Scientist: A tryptophan on one of the target's helices lies against both helices of our 73-residue minibinder. The target is a bacterial transglycosylase SLT domain-containing protein.

Target sequence: MKTIVVLIFLSFSIYLHAENPDSTKAKIYQNKSIILEAAHKFDINPVYLASIIYVERSYNFSWTDIALDELIAKRGFNSSVGFCQVKIKTAYWIETQITDSLSSFFPRKKYINSLKLSKSPDELFKKLSNDGLNIYYAAAYLRIMQSFWEKSGYSIDKKPGILGTLYSIGLFHNNGKPRKPHTNPMANWFGREVIKSIFLLKHVFE

Starting binder: MSREELIEAIIEMLRKLLQEYNAVRQKMDDIYDDQWDGGMSSDTEKELKKLEKIRKALLAIMRILQKILKALA

Predicted starting complex, target first:
């Protein structure tokens, strides 16, 4: 085990190419119109949405992304679903916040019909397996973040590093309490990668 | 070793590496969670940079194994 890992790691030049940024960038470009549409529907920056998707796909390992072969897919499991890797639990929470005007995370009446509450886990799984709808859930999540922070008096609409951070770690601490918006949030590793990727991706949307 | 045995060995290595990769990501997120409301100490920042190097290495190894699996299939 250690010898095999060391031999593979010694090919460190492949380390940076194992992500294959051009392949991930090409997948973003193929979905450009859906990303623009989802960003428009939820009044979010399409470059920020694309950058978050790019980092999620480049730095998340998914059996479904390598499962061009049925054998690999049958032996793997993945709790994250679809193009943007939105977790089923997170997606249901998003639906709930978009449709519940009494929620403290309710973004605004404007968006109340932008997603519908799923009737069953199977219905939700089918929605998340659709690439276009999956992108809409990622966009809705960013909308919830931006509106929640705005309500607290701290805009993050122009802070893609913070949006990326919240996308990766969620809006709740491990103890279940909401992360408090405040004046000086810090980007985590994921958020820093999102910031870096903006310069790579803004030309896709030109 | 047979082609099928090699494929199974690589798949098992990928499962173990993915568990380690997710454990490293979770540890980084837990450290960040503890620092949400305040600044990060120099020692904590160094620990996160070390973990980030490990995370990147694990991902690179998994991607190499993924390419090998595609070539064997």
């Amino acid at each position: 085990m250690k010898t095999i890992v060391v031999l593979i790691f010694l090919s460190f030049s492949i380390y940076l190419h194992a992500e294959n940024p051009d392949s991930t960038k090409a997948k973003i470009y193929q979905n450009k119109s859906i990303i623009l549409e989802a960003a428009h529907k939820f009044d979010i920056n399409p470059v920020y949405l694309a950058s978050i998707i790019y980092v999620e796909r480049s730095y998340n390992f998914s059996w479904t992304d390598i499962a061009l072969d049925e054998l690999i897919a049958k032996r793997g499991f993945n709790s994250s679903v679809g193009f943007c890797q939105v977790k089923i639990k997170t997606a249901y929470w998003i639906e709930t916040q978009i449709t519940d005007s009494l929620s403290s995370f309710f973004p605004r009446k404007k968006y109340i019909n932008s997603l519908k509450l799923s009737k069953s886990p199977d219905e939700l799984f089918k929605k998340l397996s659709n690439d276009g709808l999956n992108i809409y859930y990622a966009a809705a999540y960013l909308r919830i973040m931006q509106s929640f922070w705005e309500k607290s008096g701290y805009s993050i609409d122009k802070k893609p590093g913070i949006l990326g951070t919240l996308y990766s770690i969620g809006l709740f601490h491990n103890n279940g309490k909401p992360r408090k918006p405040h004046t000086n949030p810090m980007a985590n590793w994921f958020g820093r990668e999102v910031i870096k990727s903006i310069f790579l991706l803004k030309h896709v949307f030109e | 070793m047979s082609r099928e045995e090699l494929i199974e060995a690589i798949i098992e290595m990928l499962r173990k590496l993915l568990q380690e990769y997710n454990a490293v990501r979770q540890k980084m997120d837990d450290i960040y969670d503890d620092q949400w409301d305040g600044g990060m100490s120099s020692d904590t920042e160094k620990e996160l940079k070390k973990l980030e190097k490990i995370r990147k290495a694990l991902l690179a190894i998994m991607r190499i194994l993924q390419k090998i699996l595609k070539a064997l299939a």

Colleague: That tryptophan is W189. All the structures and outcomes we discuss are computed, not measured. Substitutions are always in the binder, and each candidate is built on, and compared with, the best design so far.

Scientist: What about K16->L with M40->I? K16 has no stable partner, and M40, in the binder's loop, touches target M186.

Colleague: Predicted affinity is about the same, so we keep the starting design. The pose shifts, but I40 still meets target M186 and L16 stays free. Either hydrophobic side chain seems to serve at 40.

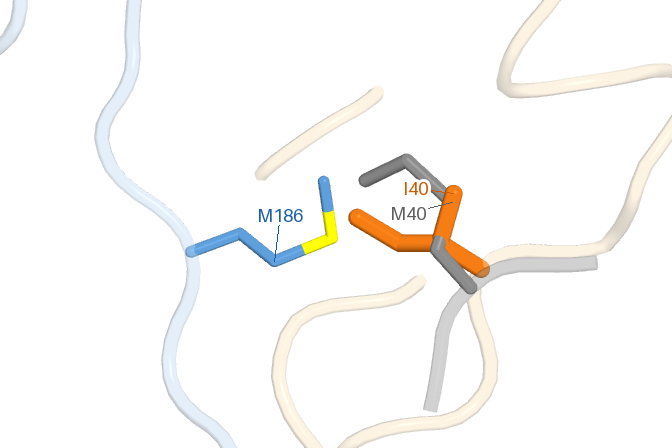
M40->I beside target M186, with the old binder overlaid on the new pose: old side chain gray, new orange, target residues blue. The close-ups each come from a single predicted structure, whose polar contacts are dashed; the text goes by what most predictions agree on, which may be fewer bonds.

Scientist: And Y32->R with R63->A? Y32, on the first helix, rests against target T165, I169 and M186 through N188, hydrogen-bonding to M186's backbone. R63, on the second, touches target F61 and bonds to the backbones of R57 and N60.

Colleague: This candidate underperforms badly in silico, with no reliable placement. Losing either the buried ring or arginine's hydrogen bonds could be responsible.

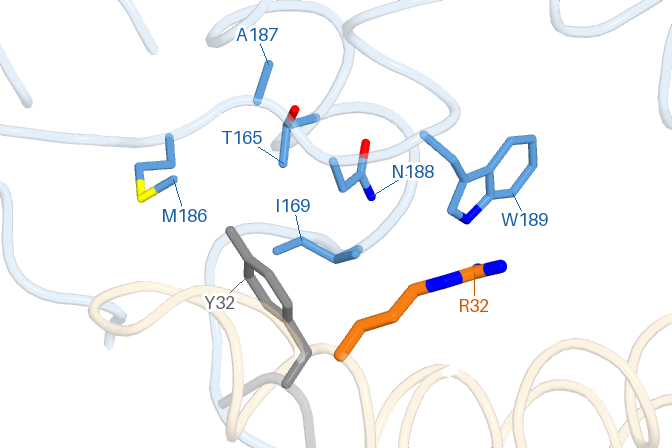
Y32->R with target T165, I169 and M186 through W189.

Scientist: Take I7->F, D33->Y and I64->V. I7 grazes target L71, D33 hydrogen-bonds to target H173 and pairs with R179, and I64 touches target I14.

Colleague: By the model, it is far less likely to bind, and its position is uncertain. Tyrosine cannot form D33's salt bridge, though the other substitutions may contribute.

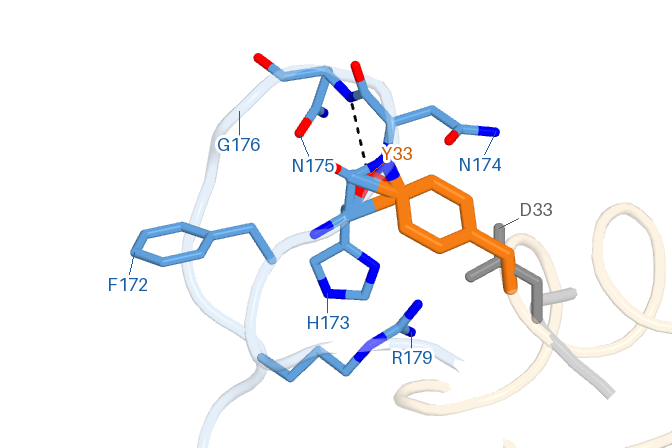
D33->Y near target H173, N174 and R179.

Scientist: How about K56->Q and L65->F, on the second helix? K56 only brushes target E193, and L65 has no lasting contact.

Colleague: Expected affinity hardly moves, and neither is kept. Q56 hydrogen-bonds to target E193 and F65 stays free. The pose shifts and binder E8 loses its salt bridge to target R75, so gains and losses may cancel.

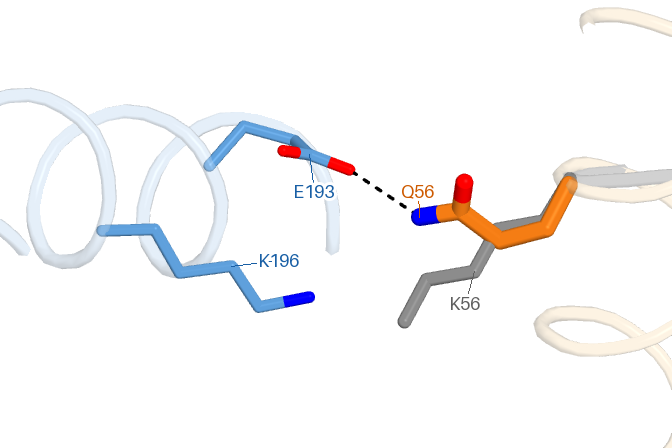
K56->Q near target E193 and K196, with the old binder overlaid.

Scientist: What of A60->G with K67->F? A60 grazes target A18, while K67 skims target I14, H17 and A18.

Colleague: It performs about equally in silico, so the starting design stays. F67 meets target S11, G60 has no steady partner, and binder L18 loses target W63. The new contacts apparently bring no net benefit.

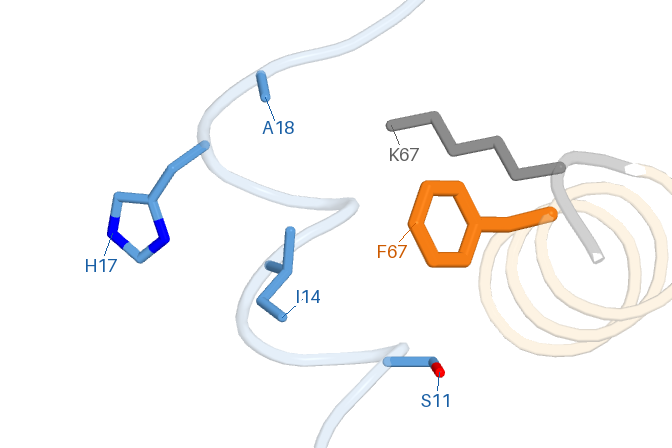
K67->F with target S11, I14, H17 and A18.

Scientist: Consider L48->Y and L59->Y, both on the second helix. L48 has no regular partner, and L59 lies against target Y59 and F61.

Colleague: This candidate outperforms the start in silico and becomes the best design so far. Binder Y48 hydrogen-bonds to the backbone of target W189. Binder Y59 keeps its aromatic neighbours and bonds to the backbone of target S58. Tyrosine probably suits these spots by combining a broad ring with a hydroxyl, though either substitution could supply the gain.

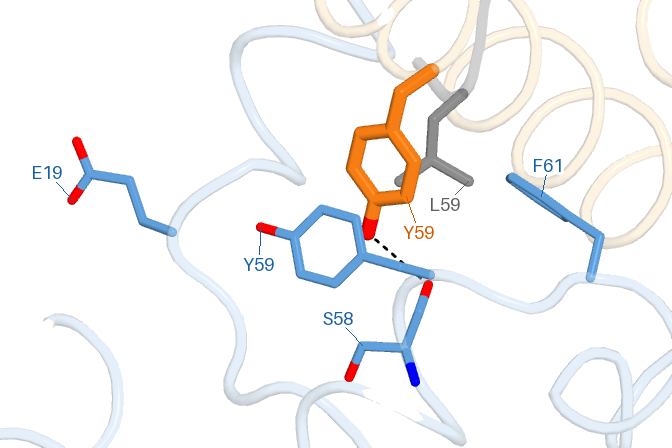
L59->Y with target E19, S58, Y59 and F61.

Scientist: What happens with D33->N and Q66->N? D33 still engages target H173 and R179, while Q66, late in the second helix, brushes target F61.

Colleague: By the model, binding is about as likely as before, and neither carries forward. N33 hydrogen-bonds to target R179, and N66 meets target L16. A small neutral amide can apparently stand in for the acid at 33.

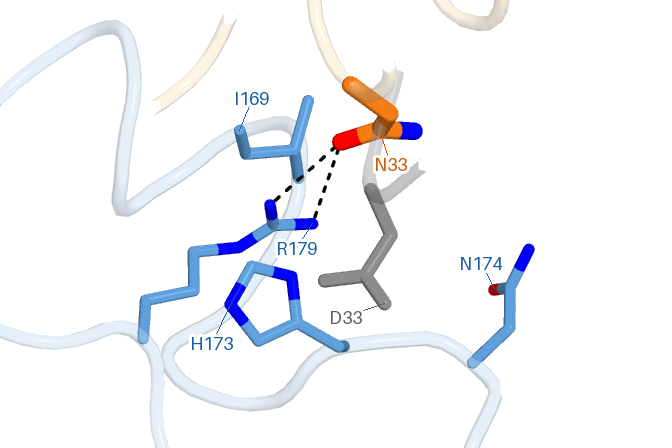
D33->N with target I169, H173, N174 and R179.

Scientist: And Y48->F with Y59->R? These tyrosines bond to the backbones of target W189 and S58, and binder Y59 also touches target Y59 and F61.

Colleague: The pair is expected to reduce affinity sharply, and no dependable pose emerges. F48 lacks the hydroxyl, but the earlier leucine did too, so I suspect the charged arginine in an aromatic patch. That remains an inference.

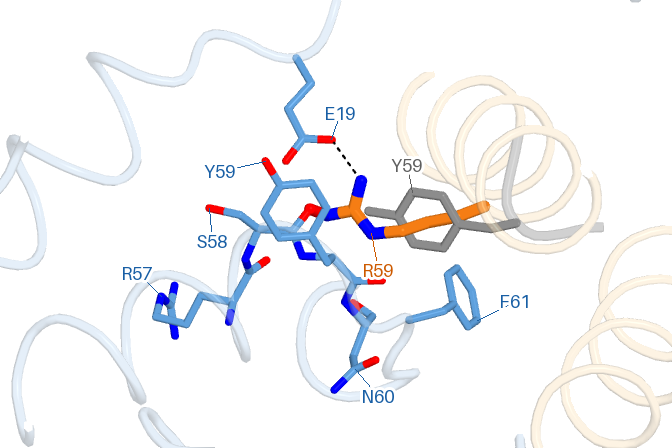
Y59->R near target R57 through F61.

Scientist: How do Y21->M, D33->H and Q66->N fare? Y21, on the first helix, bonds to the backbone of target Y59. D33 holds target H173 and R179, and Q66 grazes target F61.

Colleague: They underperform severely in silico, leaving the binder without a convincing placement. N66 is tolerated alongside N33, so suspicion falls on losing Y21's hydroxyl or crowding position 33 with a ring.

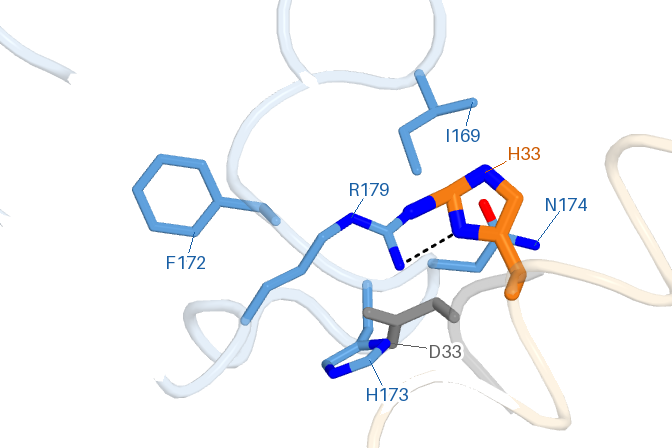
D33->H near target H173, N174 and R179.

Scientist: Suppose we combine L18->K and Y32->D. L18, on the first helix, lightly touches target F61, and Y32 covers target T165, I169, M186 and N188.

Colleague: The model makes this much less likely to bind. K18 touches target F61, bonds to T64 and pairs with D65, but D32 holds only target N188. The pose shifts, and binder W36 loses target H173 and K180. New polar links probably cannot replace the ring's burial.

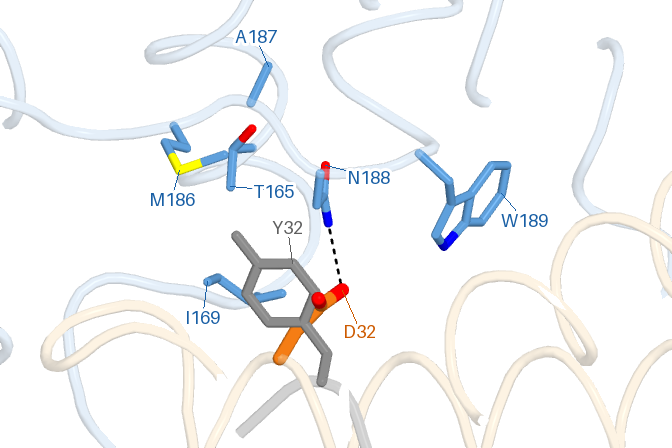
Y32->D with target T165, I169 and M186 through W189.

Scientist: What about E12->T with Y32->E? E12 has no steady partner, and Y32 occupies that same patch around target I169 and M186.

Colleague: These are expected to reduce affinity. E32 likewise holds only target N188, and binder W36 slips the same way. Since T12 makes no stable contact, the missing tyrosine is the likelier cause.

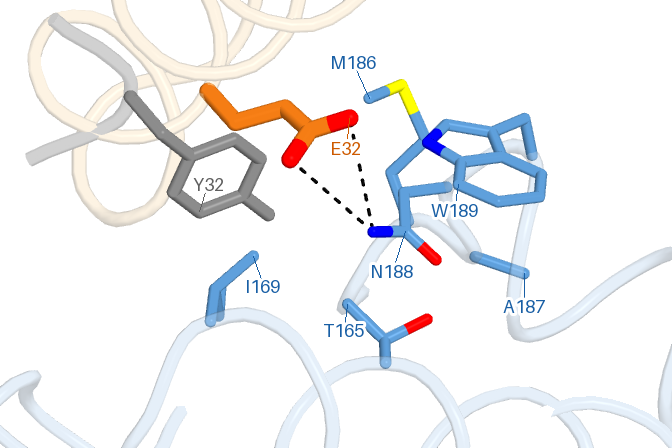
Y32->E with target T165, I169 and M186 through W189.

Scientist: Take Q35->N, W36->Y and A73->T. Q35 and terminal A73 have no lasting contacts. W36, near the first helix's end, touches target W149, L166, H173, R179 and H182, and hydrogen-bonds with K180 and H182.

Colleague: This candidate is more likely to bind, by the model, and all three carry forward. Y36 gives up target W149 and L166 but keeps the rest and now lies against K180. N35 grazes target M186, and T73 stays free. The smaller ring may fit this loop better, though its effect isn't isolated.

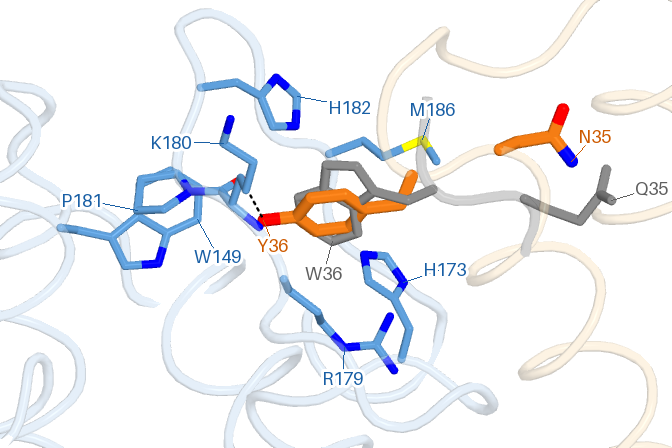
W36->Y and Q35->N with target W149, H173, R179 through H182 and M186.

Scientist: And E52->D with Q66->K, on the second helix? E52 pairs with target R192 but sits near the like-charged E193. Q66 now touches target H17.

Colleague: Together they are expected to enhance affinity, giving a new best design so far. D52 loses its salt bridge and remains near target E193. K66 pairs with target D65 and lies along F61 and I66, while binder Y48 settles against target W189 and R192. Lysine plausibly fits because it offers a hydrophobic stem and a charged tip.

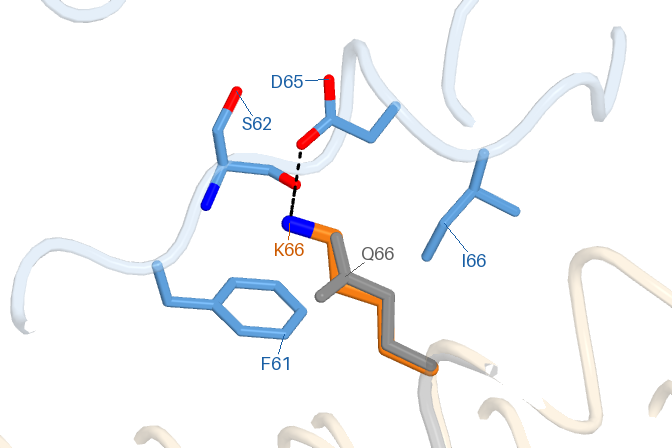
Q66->K with target F61, S62, D65 and I66, with the old binder overlaid.

Scientist: What of D33->E and K70->Q? D33 bonds to target H173 and pairs with R179, while K70 has no regular partner.

Colleague: That candidate underperforms in silico. E33 keeps both interactions and Q70 stays free, but the pose shifts. Binder Y21 loses its bond to target Y59, and binder Y36 no longer rests on target K180. Perhaps the longer acid displaces the helix.

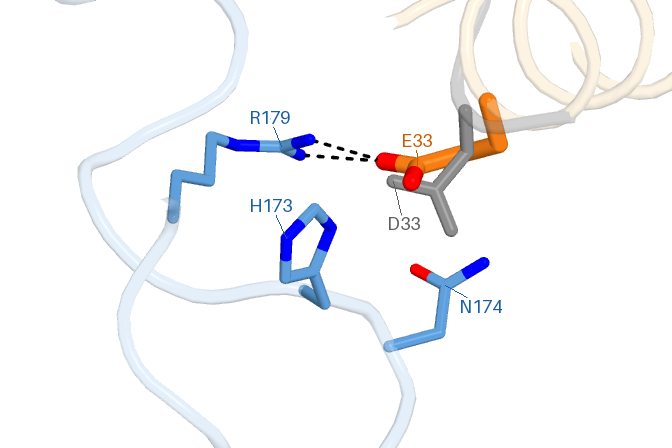
D33->E with target H173, N174 and R179.

Scientist: Consider Y36->N and Y48->A. Y36 nestles among target H173, R179, K180 and H182. Y48 rests on target N188, W189 and R192, bonding to W189's backbone.

Colleague: A large drop in affinity is expected. N36 has just a hydrogen bond to target H182, A48 has no steady contact, and binder D33 loses its bond to target H173. Smaller side chains probably leave both surfaces uncovered.

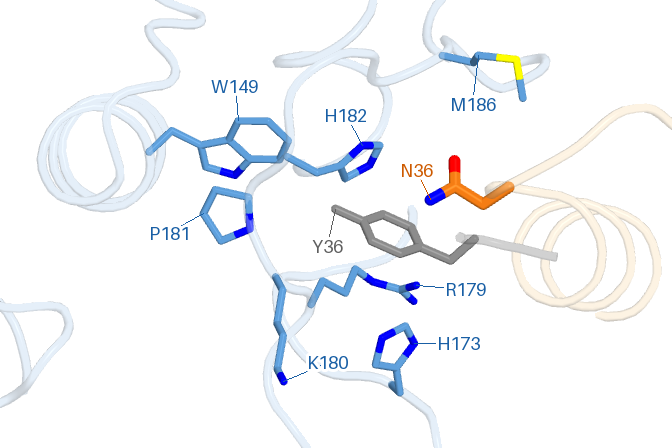
Y36->N with target W149, H173 and R179 through H182.

Scientist: How about R55->M with K67->R, on the second helix? R55 lies against target W189 and pairs with E193, whereas K67 now has no stable partner.

Colleague: In silico it outperforms the best design so far and replaces it. M55 keeps target W189, R67 brushes target H17 and A18, and binder K56 gains contact with target Y59 and E193. Methionine may suit the tryptophan's nonpolar face while K56 takes over the acid, but R67 could also contribute.

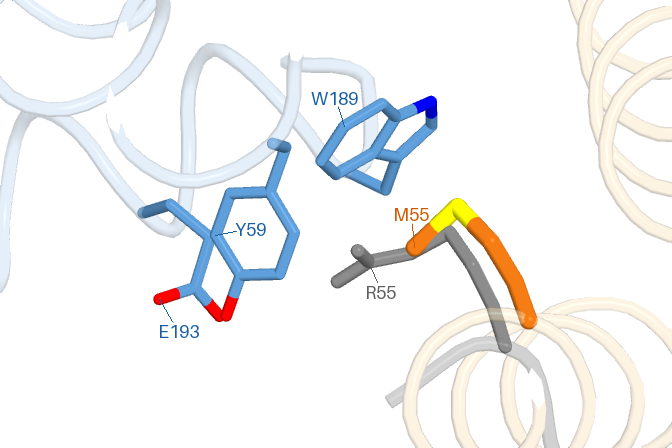
R55->M with target Y59, W189 and E193.

Scientist: And M28->W with Y36->Q? M28, on the first helix, touches target W189, and Y36 sits against target H173, R179, K180 and H182.

Colleague: By the model, binding becomes far less likely. W28 meets target I169 and N188 instead, and Q36 holds only target H182. The pose shifts, taking binder L14 and L18 off target F61. Extra bulk at 28 or the missing ring at 36 could explain it.

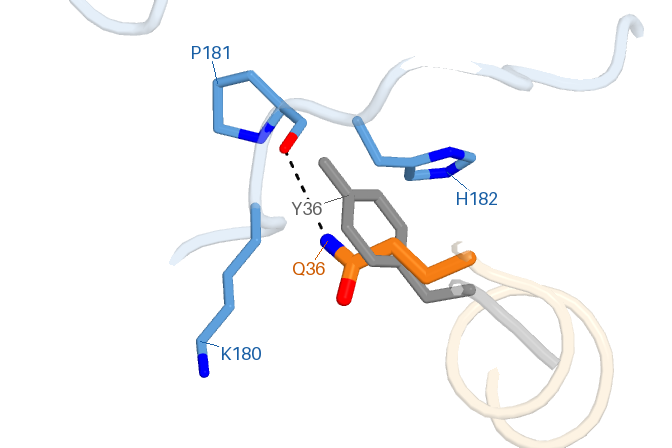
Y36->Q with target K180, P181 and H182, with the old binder overlaid.

Scientist: Which design comes out best overall?

Colleague: The one carrying Q35->N, W36->Y, L48->Y, E52->D, R55->M, L59->Y, Q66->K, K67->R and A73->T. It far outperforms the start in silico, with a confidently predicted interface.

Final binder: MSREELIEAIIEMLRKLLQEYNAVRQKMDDIYDDNYDGGMSSDTEKEYKKLDKIMKALYAIMRILKRILKALT

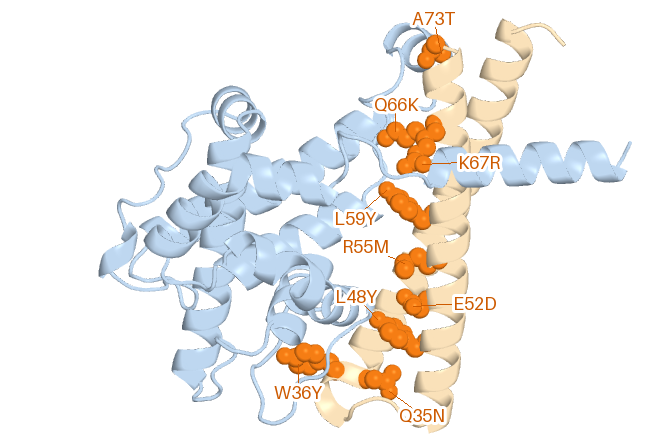
The whole final complex, target pale blue and binder pale orange, with side chains that differ from the start as orange spheres.

Scientist: So what does this target want from a binder?

Colleague: The predictions favor broad ring contacts backed by hydrogen bonds. That means tyrosine at binder 32 against target I169 and M186, and an aromatic at 36, preferably tyrosine in this design, along the target loop from R179 to H182. Binder M28, Y48 and M55 surround target W189. Binder L14, L18, Y59 and M62 cover target F61, while binder Y21 bonds to target Y59's backbone.

Among polar contacts, they favor a short aspartate or asparagine at binder 33 facing target R179, and lysines at 56 and 66 facing target E193 and D65. Because the substitutions come in groups, individual credit is tentative. The predictions argue against charged residues at binder 32, arginine at 59, longer or bulkier side chains at 33, and small replacements for the rings at 36 and 48.